# A nanobody against a Maribacter response regulator, replacement by replacement

The starting design is a 118-residue nanobody modelled against a two-component system response regulator from Maribacter. Every structure and every effect on binding described here is predicted by computation, not measured.

Target sequence: MRTNKALNTIVVEDSETQRAIISKLADDNPNLNLLGVYKNGILALNGIRKSKVDLVLLDIEMPIVSGFDLLESLEKPPQIILISTKADYAFKAFDYDIIDYLQKPLDKARFTLAIDRAVSKQQDLIGIKEQKDFVYVTVNLQKKKVFLNTIKWIEALGDYIKLVTSEGNFLVLSTMKAFLNRMPENKFVRIHKSFIVNVSKVDNWSSSKVEIDGTKLPMSRLRKDELEKILIVN

Starting nanobody: QVQLQESGGGLVQAGGSLRLSCAASAAGFSIDVMGWYRQAPGKERAAAAAAFGSGSTVAADSVKGRFTISRDNAKNTVYLQMNSLKPEDTAVYYCAAAVFQLGSKSYWGQGTQVTVSS

Residues are numbered sequentially along each chain, not by an antibody scheme.

The nanobody uses its framework as well as its three CDR loops. Its Val33, Tyr37, Ala47, Ala50, Ala96 and Ala98 gather around Phe91 and Phe94, which project from a target helix. In CDR2, Phe52 lies against the target's Ala93 and the stretch from Ile99 to Tyr101, while Ser56 hydrogen-bonds to target Asp100 and Arg110. Asp32 in CDR1 forms a salt bridge with target Lys121, and Phe100 in CDR3 rests on target Asp97.

Each mutant is made from, and compared with, the best design so far, called the template.

## G35D

Replacing Gly35 in CDR1 with aspartate gives a far poorer predicted binder. The glycine just grazes target Phe94, and the mutant cannot be placed on the target reliably. A likely reason is that aspartate pushes both bulk and charge into a tight, nonpolar spot. The starting design remains the template.

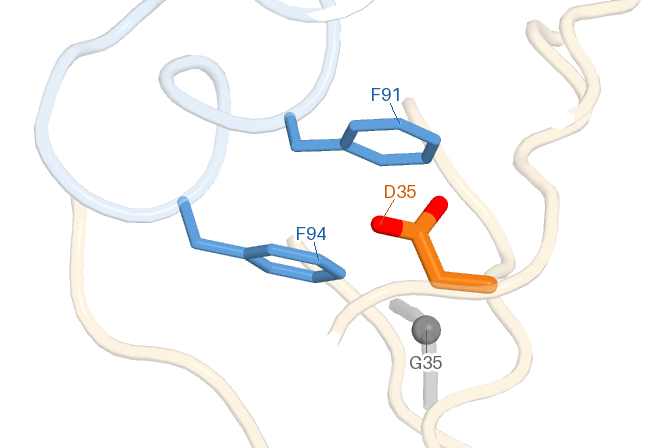
G35D beside target Phe91 and Phe94, with the old side chain gray, the new one orange and target residues blue. The close-ups each come from a single predicted structure, whose polar contacts are dashed; the text follows the consensus of the predictions, so the two can differ.

## S106R

With S106R in CDR3, predicted affinity is higher. Serine hydrogen-bonds to the backbone of target Phe94. Arginine keeps that bond, lies against Phe94 and adds a salt bridge to target Asp95. Its long stem and positive tip seem well suited to an aromatic residue next to an acid. Contacts also appear elsewhere, including binder Ala60 against target Phe91. S106R is carried forward.

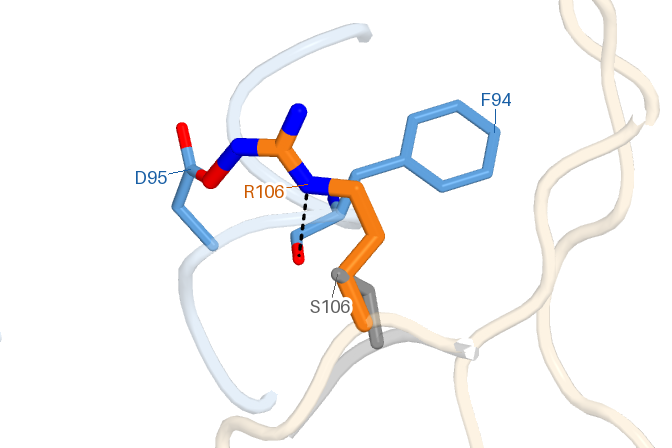
S106R with target Phe94 and Asp95, the old binder laid onto the new pose.

## S56R

The CDR2 replacement S56R ranks far lower. Serine hydrogen-bonds to target Asp100, Arg110 and the backbone of Tyr101, whereas the arginine mutant has no dependable binding arrangement. Although an acid is nearby, arginine is probably too long for this niche and may be repelled by Arg110.

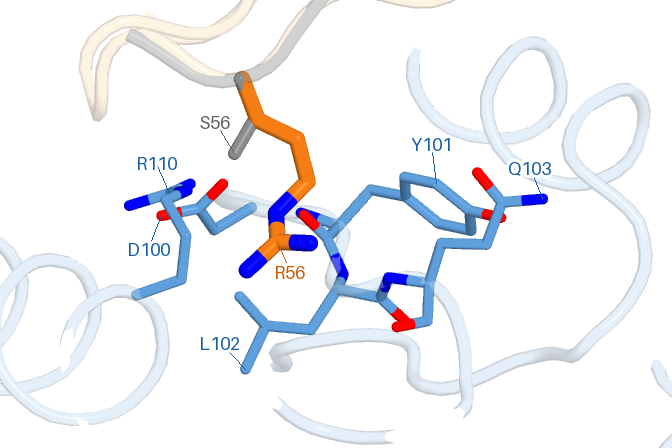
S56R laid onto the earlier design's pose, near target Asp100, Tyr101 and Arg110.

## G28T and A50L

Together, G28T in CDR1 and A50L in CDR2 are predicted to boost binding. Position 28 makes no lasting contact as either residue. Ala50 touches target Phe91 and Phe94, while leucine here touches only Phe91. The backbones of binder Ser54 and Gly55 gain hydrogen bonds to target Asp100 and Arg110, respectively, though some other contacts disappear. Leucine may help seat CDR2, but neither replacement is tested alone. Both enter the template.

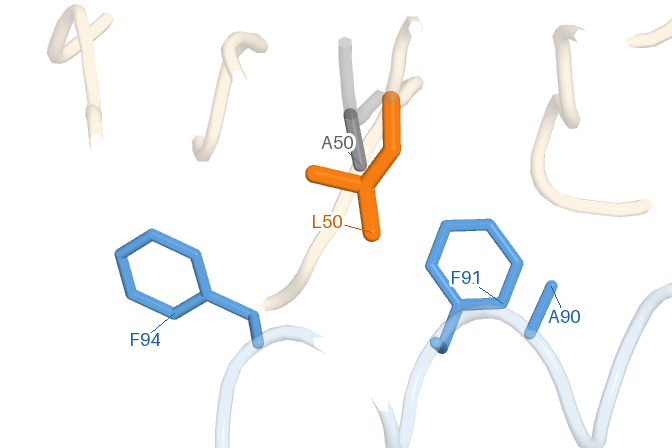
A50L next to target Ala90, Phe91 and Phe94.

## G53R

The G53R mutant is predicted to bind worse. In CDR2, Gly53 sits just within reach of target Asp100, Leu113 and Arg117. Arginine puts a positive charge beside Arg117, and the backbone bonds from binder Ile31 to Arg117 and binder Ser54 to Asp100 are lost. Repulsion and crowding are both plausible causes.

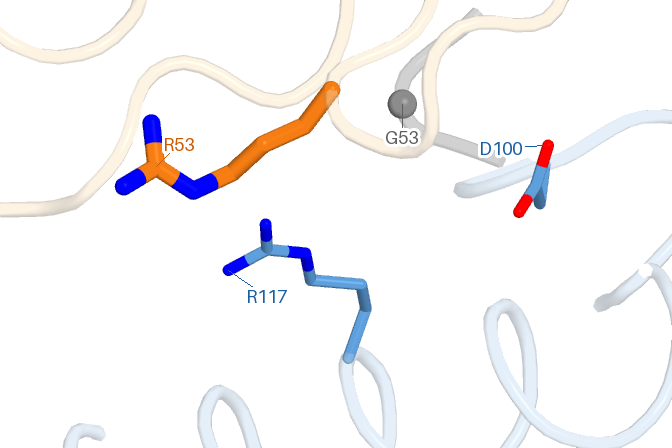
G53R with target Asp100 and Arg117.

## L50Y and F100I

Combining L50Y with F100I lowers predicted affinity. Binder Tyr50 reaches both target Phe91 and Phe94. In CDR3, isoleucine keeps phenylalanine's contacts with target Asp97 and Ile99, loses Ile98 and gains a backbone bond to Lys121. Binder Leu102 also lets go of target Leu125 and Ile128. Looser CDR3 packing may be the cost, but the two replacements cannot be judged separately.

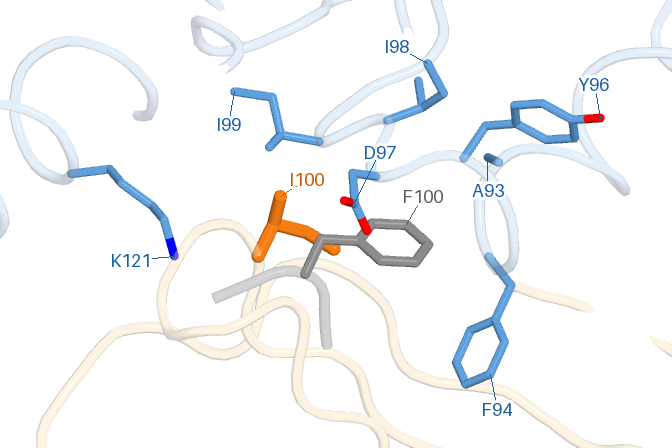
F100I among target residues including Asp97, Ile98, Ile99 and Lys121.

## F52M

F52M in CDR2 ranks lower than the template. The phenylalanine ring spans target Ala90, Ala93, Asp100 and Tyr101; methionine keeps only the alanines. The backbone bonds from binder Ser54 to target Asp100 and binder Gly55 to target Arg110 also go. A broad, rigid ring seems to brace this loop better than a flexible chain does.

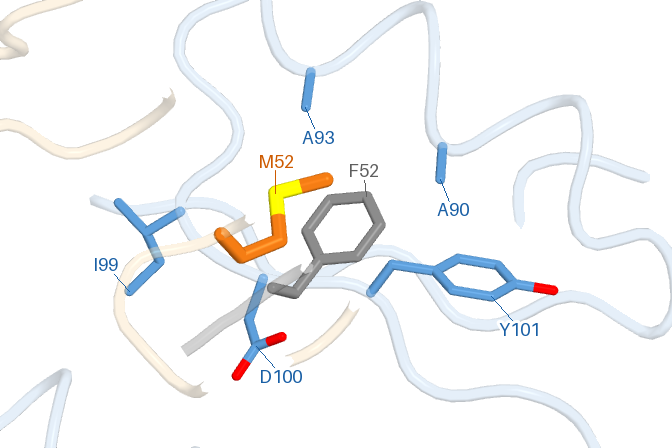
F52M with target Ala90, Ala93, Asp100 and Tyr101.

## L50A and R106Y

The mutant carrying L50A and R106Y is a far poorer predicted binder. Local contacts do not explain this well: binder Ala50 touches target Phe91 and Phe94, and Tyr106 keeps arginine's contacts while adding a bond to the backbone of target Tyr96. However, CDR2 loses backbone bonds to target Asp100 and Arg110, and binder Trp108 leaves Phe94. Less bulk at position 50, the missing charge at 106, or both could be responsible.

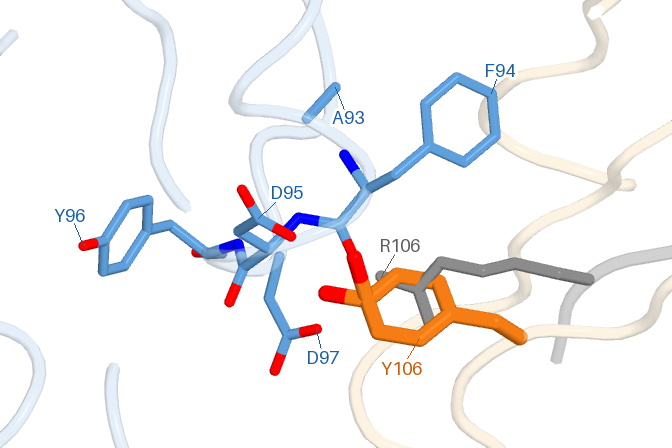
R106Y beside target Phe94, Asp95, Tyr96 and Asp97.

## L50M

L50M leaves predicted affinity essentially unchanged. Methionine touches target Phe94 as well as the Phe91 that leucine already reaches. The two side chains are similar in size and nonpolar character, which may make them interchangeable here despite the added contact. The template keeps leucine.

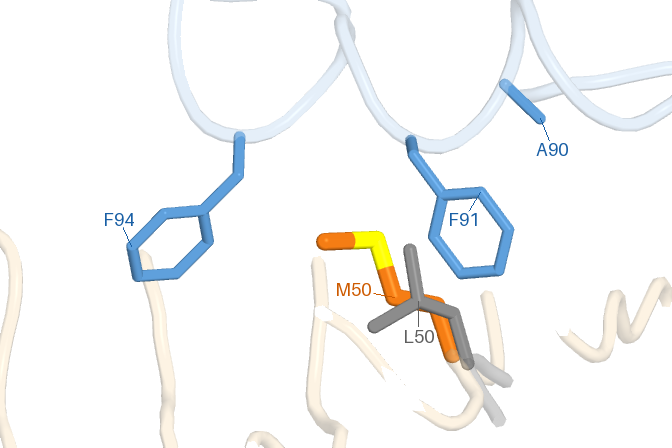
L50M with target Ala90, Phe91 and Phe94.

## S54F

S54F is predicted to diminish binding sharply. Binder Ser54 bonds through its backbone to target Asp100 and Arg110, bonds to Asp100 through its hydroxyl, and fits against Ala114. Phenylalanine trades all this for packing against target Asp100 and Arg117, and neighbouring binder Gly55 loses its bond too. A large nonpolar ring appears to be a poor substitute among these charged residues.

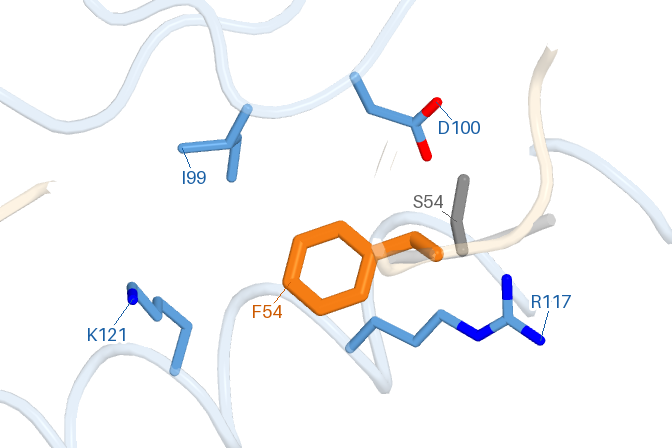
S54F near target Asp100 and Arg117, the old binder laid onto the new pose.

## G55V

With G55V, the nanobody ranks far lower. The glycine backbone hydrogen-bonds to target Arg110, but valine makes no stable contact, and binder Ser56 stops resting on target Tyr101. Glycine allows backbone angles that are difficult for a branched residue, so valine may distort the CDR2 turn.

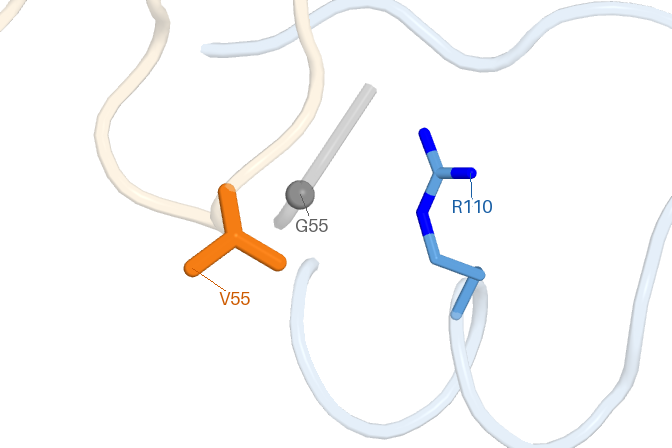
G55V with target Arg110.

## S54D and Q101D

Predicted affinity is far lower when S54D and Q101D are made together. In the template, Ser54 bonds to target Asp100 and Arg110, and Gln101 bonds to and lies against target Lys121. The mutant has no trustworthy placement, so its contacts cannot be read. Repulsion between binder Asp54 and target Asp100 is a reasonable guess, although Q101D may contribute.

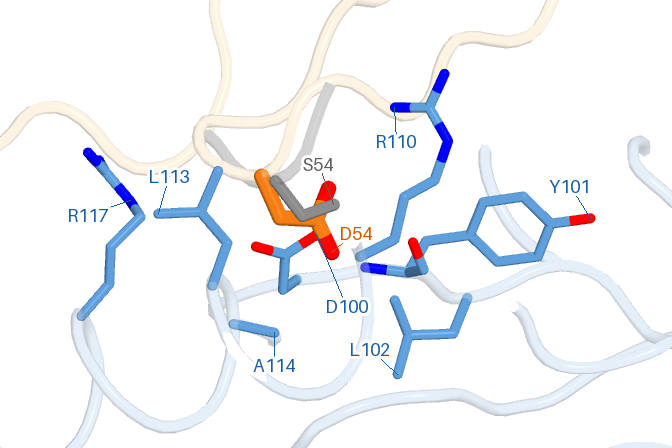
S54D laid onto the earlier design's pose, near target Asp100, Arg110, Ala114 and Arg117.

## G53K

G53K is predicted to bind far worse. Of the target residues near the glycine, lysine brushes only Arg117. As with arginine at this position, binder Ile31 loses its backbone bond to Arg117 and binder Ser54 its backbone bond to target Asp100. Both mutants suggest that a long, positive side chain here disturbs its neighbours.

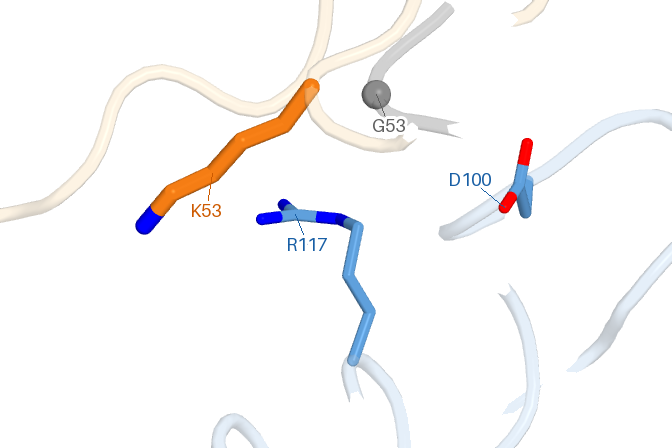
G53K with target Asp100 and Arg117.

## V33S

The CDR1 replacement V33S makes a better predicted binder. Valine presses against target Phe94 and serine hardly reaches it, so the local contact does not explain the gain. Nearby, however, binder Phe29 now meets target Leu125, and binder Ser30 bonds to target Lys121 through both backbone and side chain. The smaller residue may let CDR1 settle differently. V33S joins the template.

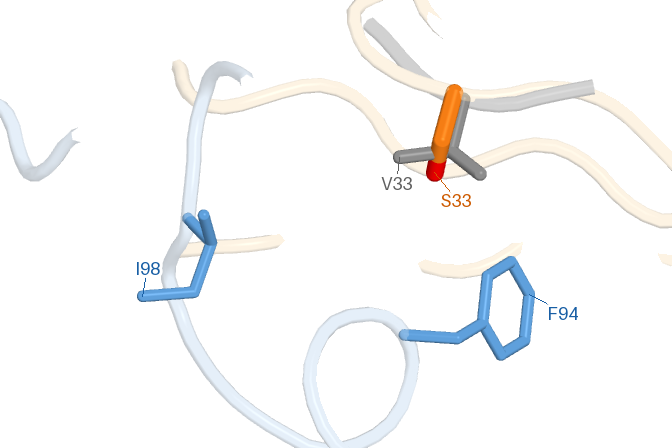
V33S beside target Phe94 and Ile98.

## G103Q

G103Q in CDR3 ranks about level with the new template. Neither glycine nor glutamine holds a contact with the target, which is consistent with a position outside the interface. The glycine stays.

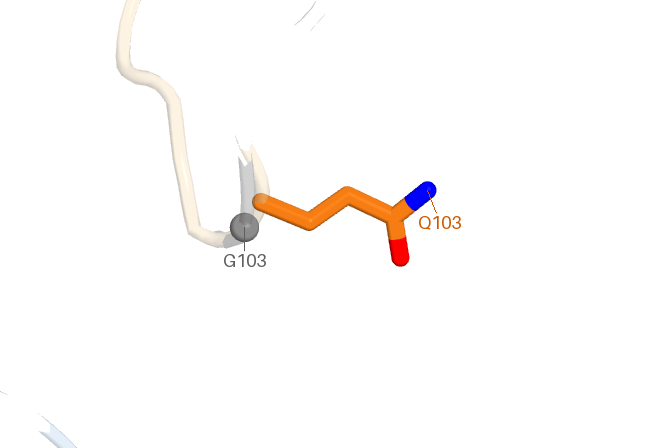
G103Q, with no target residue close enough to be drawn.

## S56N

S56N lowers predicted affinity. Serine and asparagine both lie against target Tyr101 and hydrogen-bond to its backbone, and the only loss is elsewhere, between binder Phe100 and target Leu125. The contacts offer no clear cause, though this result and S56R both fit a preference for a small residue.

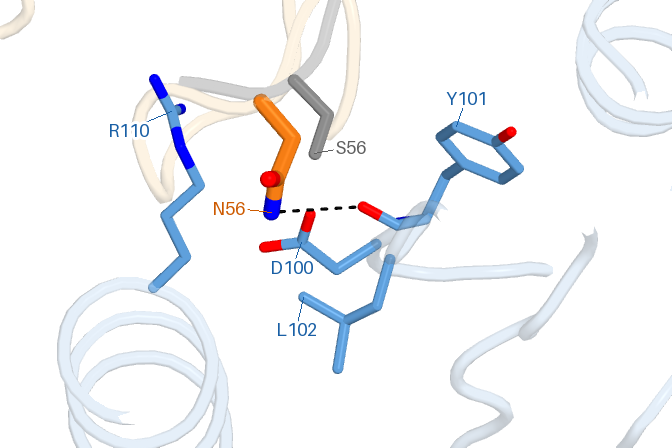
S56N with target Asp100, Tyr101, Leu102 and Arg110.

## F100Y

The F100Y mutant is predicted to bind about as well as the template. Tyrosine preserves the ring's contacts with target Gln79, Asp97, Ile99 and Leu125, along with the backbone bond to Lys121. It adds a hydrogen bond to the backbone of target Pro77, which may merely repay the cost of taking the hydroxyl out of water. Phenylalanine is retained.

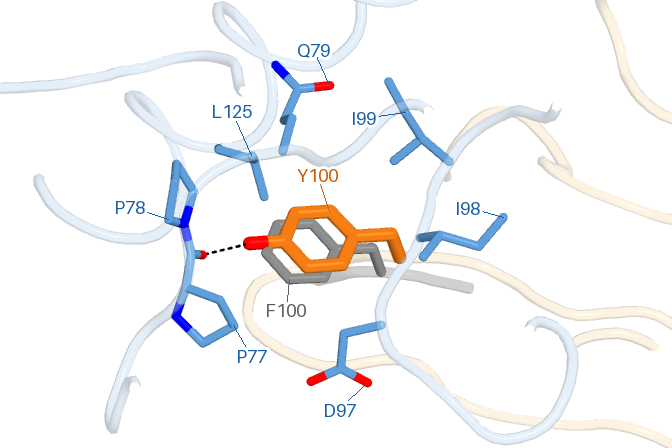
F100Y among target residues including Pro77, Gln79, Asp97, Ile99 and Leu125.

## The final design

The best design carries G28T, V33S, A50L and S106R, and it ranks far higher than the start. Its interface is predicted with confidence.

Final nanobody: QVQLQESGGGLVQAGGSLRLSCAASAATFSIDSMGWYRQAPGKERAAAALAFGSGSTVAADSVKGRFTISRDNAKNTVYLQMNSLKPEDTAVYYCAAAVFQLGSKRYWGQGTQVTVSS

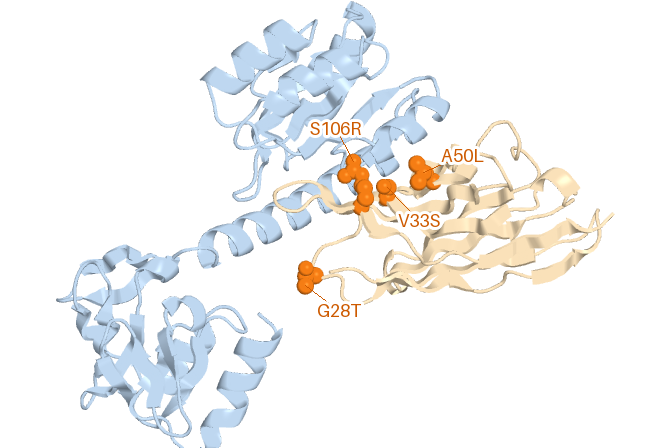
The whole final complex, with the target pale blue, the binder pale orange and side chains that differ from the start as orange spheres.

## What this target wants from a binder

The predictions favor a largely nonpolar surface around target Phe91 and Phe94, supplied by binder Tyr37, Ala47, Leu50, Val58, Ala60, Ala96, Ala98 and Trp108. Leucine and methionine serve about equally at position 50, and aspartate at 35 is best avoided. Beside this patch, arginine is preferred to serine at binder position 106, where it can cover Phe94 and pair with a target acid, Asp97 in the final model.

Around target Asp100, Tyr101, Arg110 and Arg117, the predictions favor an aromatic ring at binder position 52 followed by a compact turn of Gly53, Ser54, Gly55 and Ser56. Much of the hydrogen bonding here uses backbone atoms, and every mutant with a larger residue in this turn ranks lower. Avoid adding bulk or charge to it, even when an opposite charge lies nearby.

Toward target Lys121 and Leu125, the favored design has serine at binder position 33, polar partners for the lysine in Ser30 and Asp32, and nonpolar packing from Phe29, Leu102 and either phenylalanine or tyrosine at 100. Across the interface, a new contact at the replaced residue is not enough to raise predicted affinity, so check each replacement for the hydrogen bonds and packing it costs its neighbours.